# Side-chain edits in a nanobody designed against a C40 family peptidase

The surface covered by the binder, a nanobody (VHH), was a patch of helix with adjoining strand and loop residues on a C40 family peptidase from Enterobacterales. All structures and binding outcomes described here were computed, not measured.

Target sequence: MNDDILTHAKRCTPAESCGYVVKTAFETVYLPCENISAEPGMYFRMSPEDYIRASFLGEVVALVHSHPGDGGQPYLSTVDRTLQIQSGLDWWLVSDERIHKFRCVPHLTGRQFEHGVTD

Starting nanobody: QVQLVESGGGSVQAGGSLRLSCAASGTTSSIRYMGWFRQAPGKEREGVAALFPPFGATYYADSVKGRFTVSLDNAKNTVYLQMNSLKPEDTALYYCAASRGTSLAAFLGQRNNYWGQGTQVTVSA

The two are predicted to dock like this:
Amino acid sequence: MNDDILTHAKRCTPAESCGYVVKTAFETVYLPCENISAEPGMYFRMSPEDYIRASFLGEVVALVHSHPGDGGQPYLSTVDRTLQIQSGLDWWLVSDERIHKFRCVPHLTGRQFEHGVTD
Amino acid sequence: QVQLVESGGGSVQAGGSLRLSCAASGTTSSIRYMGWFRQAPGKEREGVAALFPPFGATYYADSVKGRFTVSLDNAKNTVYLQMNSLKPEDTALYYCAASRGTSLAAFLGQRNNYWGQGTQVTVSA
């Protein structure tokens, strides 16, 4: 799963990769998604249809995206953090070939709680 | 601590339209799924439409695709079901539902949902 995430992020560079981590009845898997942003080198956008497909596969545990350029900031943007709080999902971020995991903690708006880093 | 109040049900001739409303109150900020179910006489309750507002994602049962539209007014905490081109087989008791979970399968499987009282829709031939 983590290798799939890192490989997808590397393959998408210089565009941001995106996808979902899904817990099925048998395993937790990474579902890579198309970045449909008009500016994929700077932003990511996922289709609503991809979320529905992921949520039929199992429980969506996290949204994943990458920061591939400019020394890849290992933090969620203010916009990303706002959407994370609304979604109720953990968000994982690939930066410098590492996976940074940010817990959704709505009562601490503006603060990010990283609870794991994976190479 | 979520209350759901439906309205807008009634009788209509085939080909007609109705709009159902469901006002949500209480601790609504953590609601992740909202939607509509229906139960026809002698049948099990089935999912009709669902909305995941954070990503603007919608689901429709195959039997209603293209005819029904689910939408949300965030300012009023009200979800709507616009039902067009109604058929006699759409006759059912329609329930508003909501869930704090992020799983569509759990929501459609009716696990841990909040429920409204139901509103009757009758479509005559």

Residues were numbered sequentially along each chain, without an antibody numbering scheme. Each candidate was made from, and compared with, the working design, meaning the best one up to that point. All edits were in the binder.

## Candidate 1: p.Tyr33Val

The CDR1 edit p.Tyr33Val was expected to help and was carried forward. Binder Tyr33 had hydrogen-bonded to target Tyr51, whereas valine made no lasting contact. Elsewhere, binder Thr102 traded its bond to target Tyr51 for bonds to Glu59, and binder Phe52 shifted from target Ser87 to Ile52. The smaller side chain may have let the neighbouring loops settle more favourably.

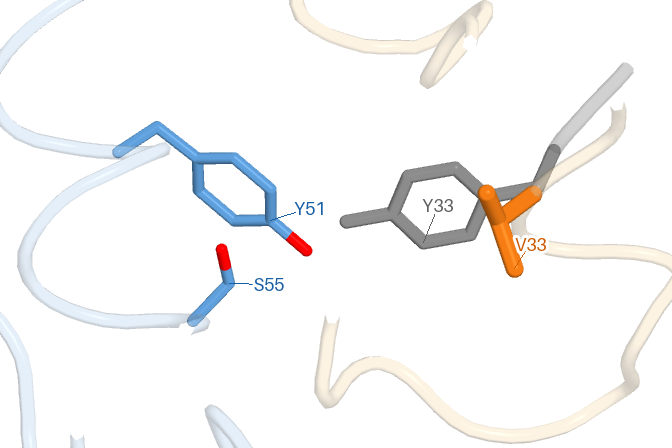
The p.Tyr33Val edit beside target Tyr51 and Ser55, with the old side chain gray, the new one orange and target residues blue. Each close-up shows one of several predicted models, with close polar atoms joined by dashes; a bond that most other predictions lack is treated as absent in the text.

## Candidate 2: p.Phe55Leu and p.Thr102Arg

Together, p.Phe55Leu and p.Thr102Arg were expected to hurt severely, and no reliable pose emerged. In CDR2, Phe55 had rested against target Tyr51, Ser87 and Leu89. In CDR3, Thr102 had hydrogen-bonded to target Glu59 and the Val60 backbone. Arginine might have been too long for that close fit, despite the nearby acid, but the edits were not separated.

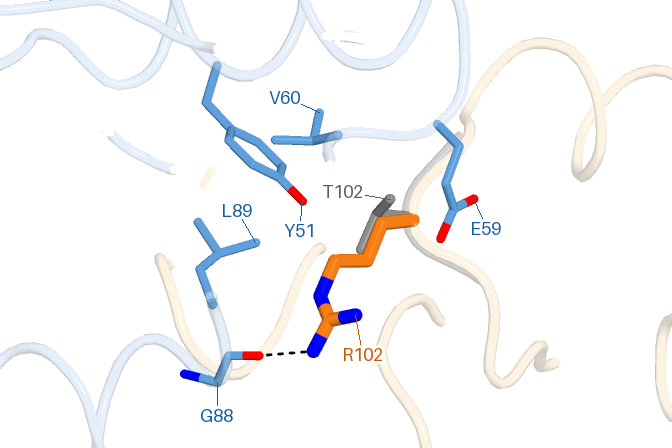
The p.Thr102Arg edit with target Tyr51, Glu59, Val60, Gly88 and Leu89.

## Candidate 3: p.Leu104Asp

With p.Leu104Asp, the change was expected to hurt greatly. This CDR3 leucine had lain against target Ile52, Ser55 and Phe56, with a main-chain hydrogen bond to Ser55. The aspartate variant could not be placed with confidence, probably because it brought a charge onto a largely nonpolar helix face.

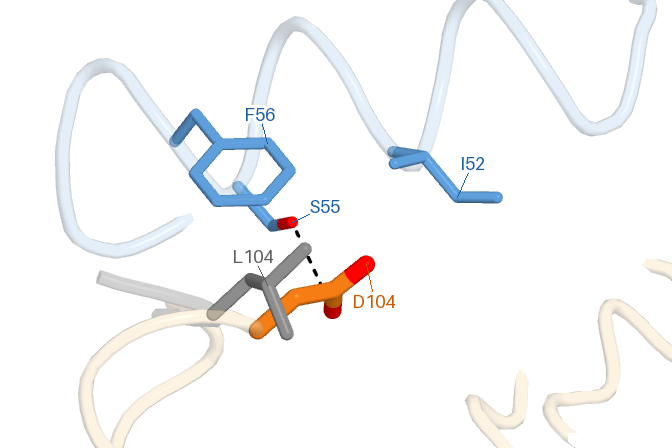
The p.Leu104Asp edit with target Ile52, Ser55 and Phe56.

## Candidate 4: p.Pro54Glu and p.Ala57Val

The CDR2 pair p.Pro54Glu and p.Ala57Val was expected to hurt badly. Glutamate kept proline's contact with target Ser87 and added Gln86, while valine met Pro48, Tyr51 and Ile52 as alanine had. These contacts did not explain the decline, although a poorly accommodated charge or crowding at position 57 was conceivable.

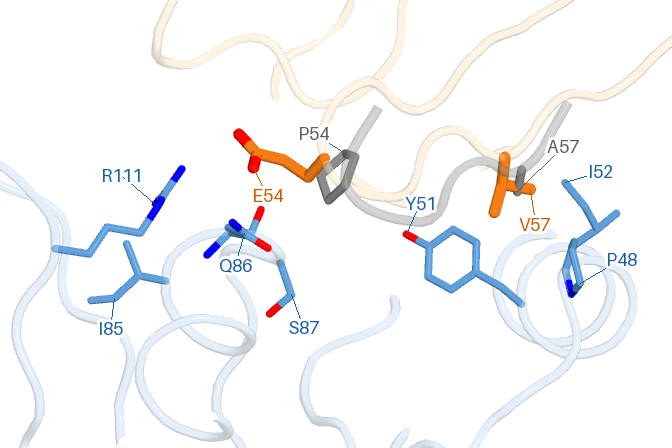
The p.Pro54Glu and p.Ala57Val edits with target residues including Pro48, Tyr51, Ile52, Gln86 and Ser87.

## Candidate 5: p.Ala57Phe and p.Tyr59Leu

Combining p.Ala57Phe with p.Tyr59Leu was expected to hurt considerably, leaving the binding position uncertain. Binder Ala57 had nestled against target Pro48, Tyr51 and Ile52, and binder Tyr59 against Phe56. A ring may not have fitted where a methyl group had sat, though losing the aromatic side chain at 59 could also have mattered.

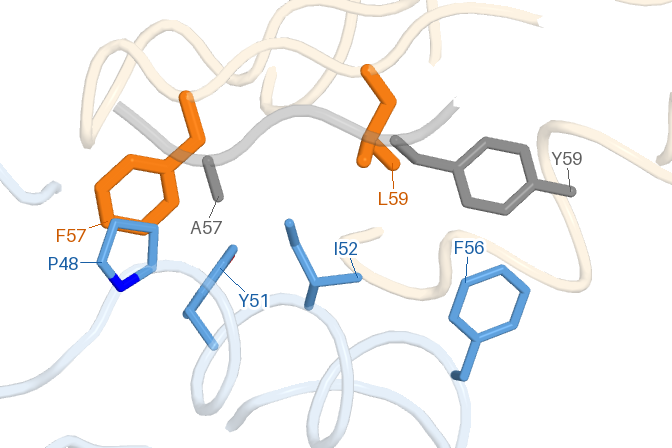
The p.Ala57Phe and p.Tyr59Leu edits with target Pro48, Tyr51, Ile52 and Phe56.

## Candidate 6: p.Ser29Arg and p.Phe52Lys

The edits p.Ser29Arg and p.Phe52Lys were expected to hurt heavily, and gave no dependable complex. The backbone of CDR1 Ser29 had bonded to target Arg111, while CDR2 Phe52 had covered target Tyr51 and Ile52. Either placing arginine near another arginine or replacing a nonpolar ring with charged lysine could have been responsible.

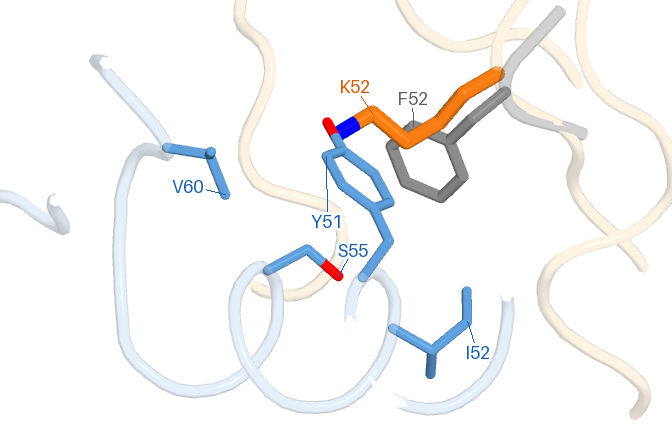
The p.Phe52Lys edit, laid onto the earlier design's pose, with target Tyr51, Ile52, Ser55 and Val60.

## Candidate 7: p.Tyr59Gln

On its own, p.Tyr59Gln was expected to hurt. Binder Tyr59 had leaned on target Phe56, whereas glutamine touched Ile52 instead. The polar amide was presumably a poorer partner for this hydrophobic surface than an aromatic ring.

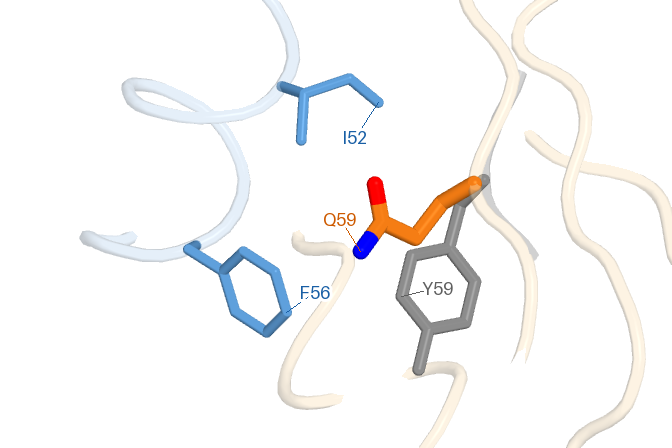
The p.Tyr59Gln edit with target Ile52 and Phe56.

## Candidate 8: p.Phe55Arg

The substitution p.Phe55Arg was expected to hurt sharply. Phenylalanine had contacted target Tyr51, Ser87 and Leu89, but the arginine variant found no credible placement. A long, positively charged side chain appeared ill suited to this uncharged site.

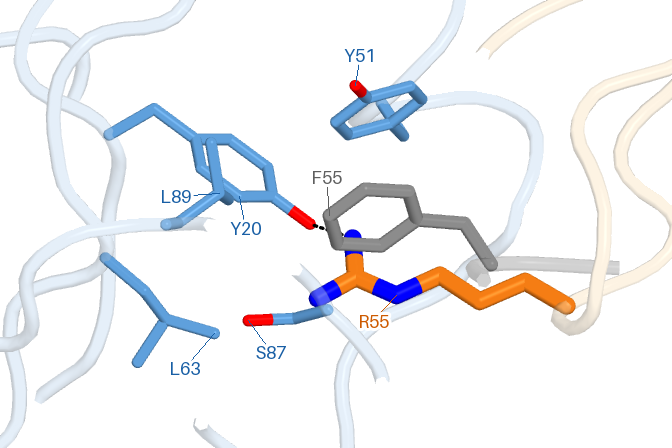
The p.Phe55Arg edit with target Tyr20, Tyr51, Leu63, Ser87 and Leu89.

## Candidate 9: p.Ser103Leu

In CDR3, p.Ser103Leu was expected to hurt a great deal. Serine had sat against target Glu59, and with leucine the pose became unreliable. A bulky, nonpolar group may have crowded the acid and displaced the loop.

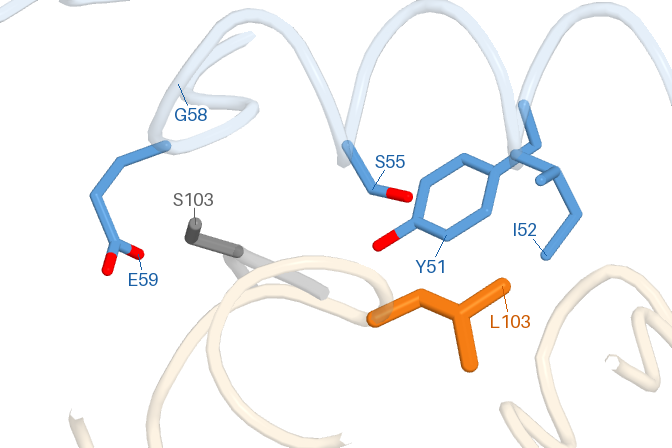
The p.Ser103Leu edit, laid onto the earlier design's pose, with target Tyr51, Ile52, Ser55, Gly58 and Glu59.

## Candidate 10: p.Pro54Gly and p.Ala105Arg

Jointly, p.Pro54Gly and p.Ala105Arg were expected to help, and both entered the working design. Binder Pro54 had pressed on target Ser87, while glycine only grazed Gln86 and Ser87. In CDR3, Ala105 had scarcely reached target Ser55 and Phe56, whereas arginine lay along Phe56 and hydrogen-bonded to its backbone. This new contact was a plausible source of the gain, but added CDR2 flexibility could have contributed too.

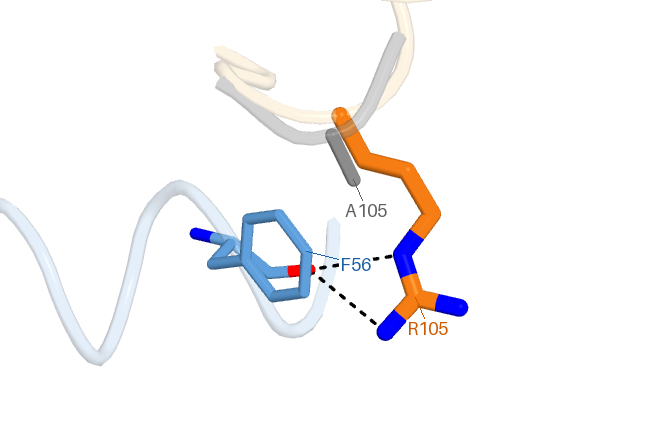
The p.Ala105Arg edit with target Phe56.

## Candidate 11: p.Phe55Leu and p.Thr102Asn

When p.Phe55Leu was paired with p.Thr102Asn, the result was expected to hurt. Leucine retained target Tyr51 and Ser87 but lost phenylalanine's contacts with Tyr20 and Leu89. Asparagine preserved the main-chain bond to target Glu59 and the Val60 contacts, but lacked threonine's additional bond to Glu59. Binder Ser103 switched from packing on Glu59 to bonding with it through its own backbone. The cost could not be assigned to either edit.

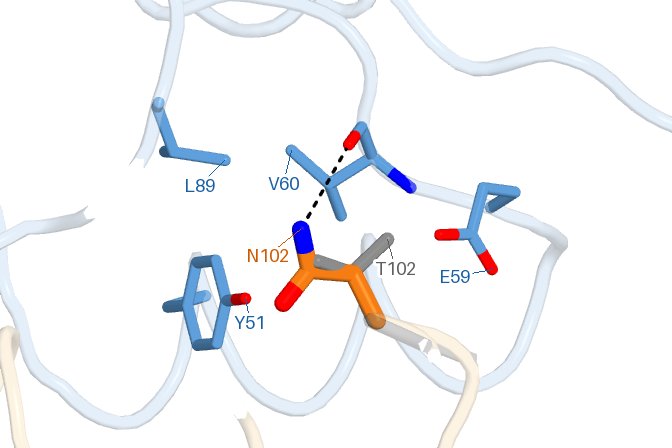
The p.Thr102Asn edit with target Tyr51, Glu59, Val60 and Leu89.

## Candidate 12: p.Phe55Gln

Introducing p.Phe55Gln was expected to help, and the edit was retained. Glutamine gave up phenylalanine's packing against target Tyr20, Ser87 and Leu89, stayed against Tyr51, and hydrogen-bonded to the Ser87 backbone. A neutral amide could apparently compensate for lost nonpolar contact with a bond that leucine could not form, while avoiding arginine's charge.

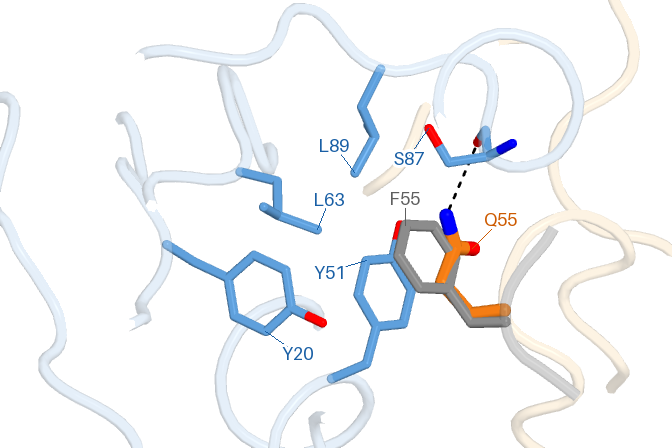
The p.Phe55Gln edit with target Tyr20, Tyr51, Leu63, Ser87 and Leu89.

## Candidate 13: p.Arg32Lys and p.Tyr59Gly

The combination of p.Arg32Lys and p.Tyr59Gly was expected to hurt markedly, with no trustworthy pose. CDR1 Arg32 had bonded to the backbone of target Gly88, which the shorter lysine might have failed to reach. Binder Tyr59 by then only brushed target Ile52, but glycine could have loosened the binder's own structure.

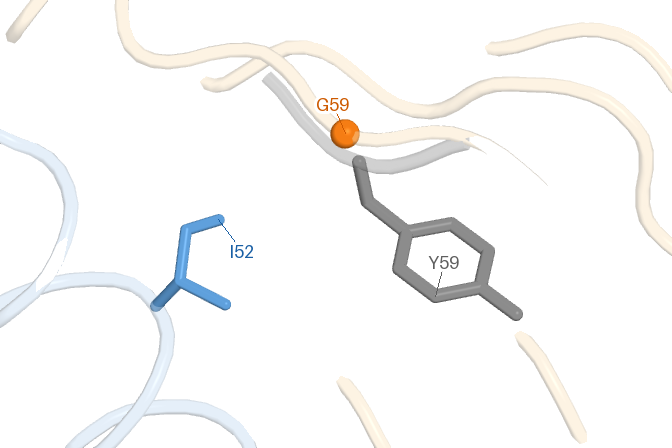
The p.Tyr59Gly edit, laid onto the earlier design's pose, with target Ile52.

## Candidate 14: p.Gln55Lys

The single edit p.Gln55Lys was expected to hurt substantially. Like glutamine, lysine touched target Tyr51 and bonded to the Ser87 backbone, so the contacts offered no explanation. Alongside the arginine result, this suggested that positive charge was unwelcome here.

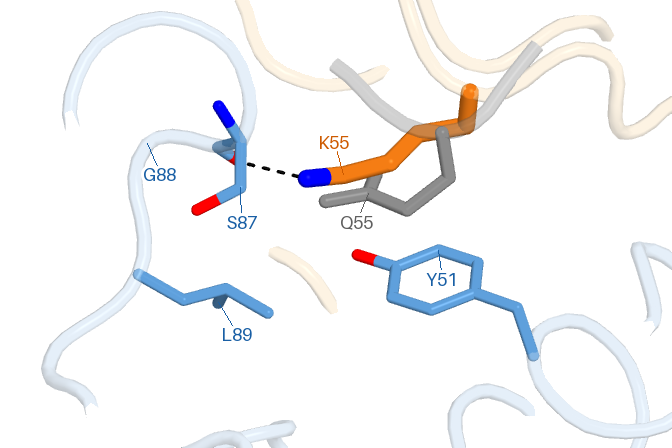
The p.Gln55Lys edit with target Tyr51, Ser87, Gly88 and Leu89.

## Candidate 15: p.Gly56Asn and p.Arg111Glu

Made together, p.Gly56Asn and p.Arg111Glu were expected to help, and both were kept. CDR2 position 56 only skimmed target Pro48 before and after, and the binder's CDR3 position 111 stayed out of steady contact. Elsewhere, binder Thr102 regained its main-chain bond to target Tyr51, Ser103 bonded to the target Ser55 backbone, and Phe52 lost touch with that serine. Any benefit seemed indirect, perhaps through loop shape or overall charge.

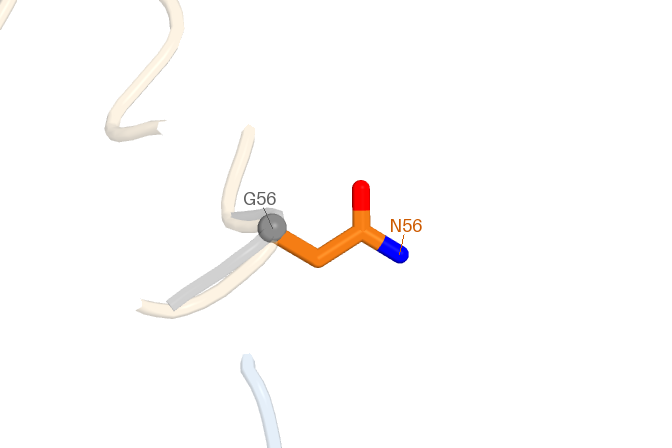
The p.Gly56Asn edit, with no target residue close enough to be drawn.

## The resulting design

Candidate 15 was the best overall, carrying p.Tyr33Val, p.Pro54Gly, p.Phe55Gln, p.Gly56Asn, p.Ala105Arg and p.Arg111Glu. It was predicted to bind far better than the starting nanobody, with a confidently modelled interface.

Final nanobody: QVQLVESGGGSVQAGGSLRLSCAASGTTSSIRVMGWFRQAPGKEREGVAALFPGQNATYYADSVKGRFTVSLDNAKNTVYLQMNSLKPEDTALYYCAASRGTSLRAFLGQENNYWGQGTQVTVSA

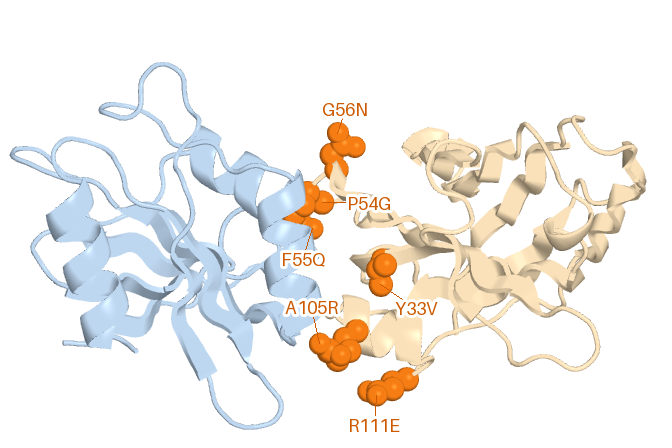
The whole final complex, with the target pale blue, the binder pale orange and side chains that differ from the start as orange spheres.

## What the predictions favoured at this surface

The predictions favoured nonpolar cover for the target helix spanning Pro48 to Phe56, supplied by binder Phe52, a small Ala57 and Leu104, with tyrosine preferred to glutamine at 59. Beside target Glu59 and Val60, they favoured small hydroxyl side chains, binder Thr102 and Ser103. Binder Arg32, Gln55 and Arg105 bonded to the target backbone at Gly88, Ser87 and Phe56, respectively, and valine was preferred to tyrosine at binder position 33.

The clearest changes to avoid were positive charge at binder position 55, aspartate at 104 and a bulky nonpolar residue at 103. Lysine at 32 or 52, larger residues at 57 and replacement of Thr102 also looked unfavourable, but were tested only alongside other edits.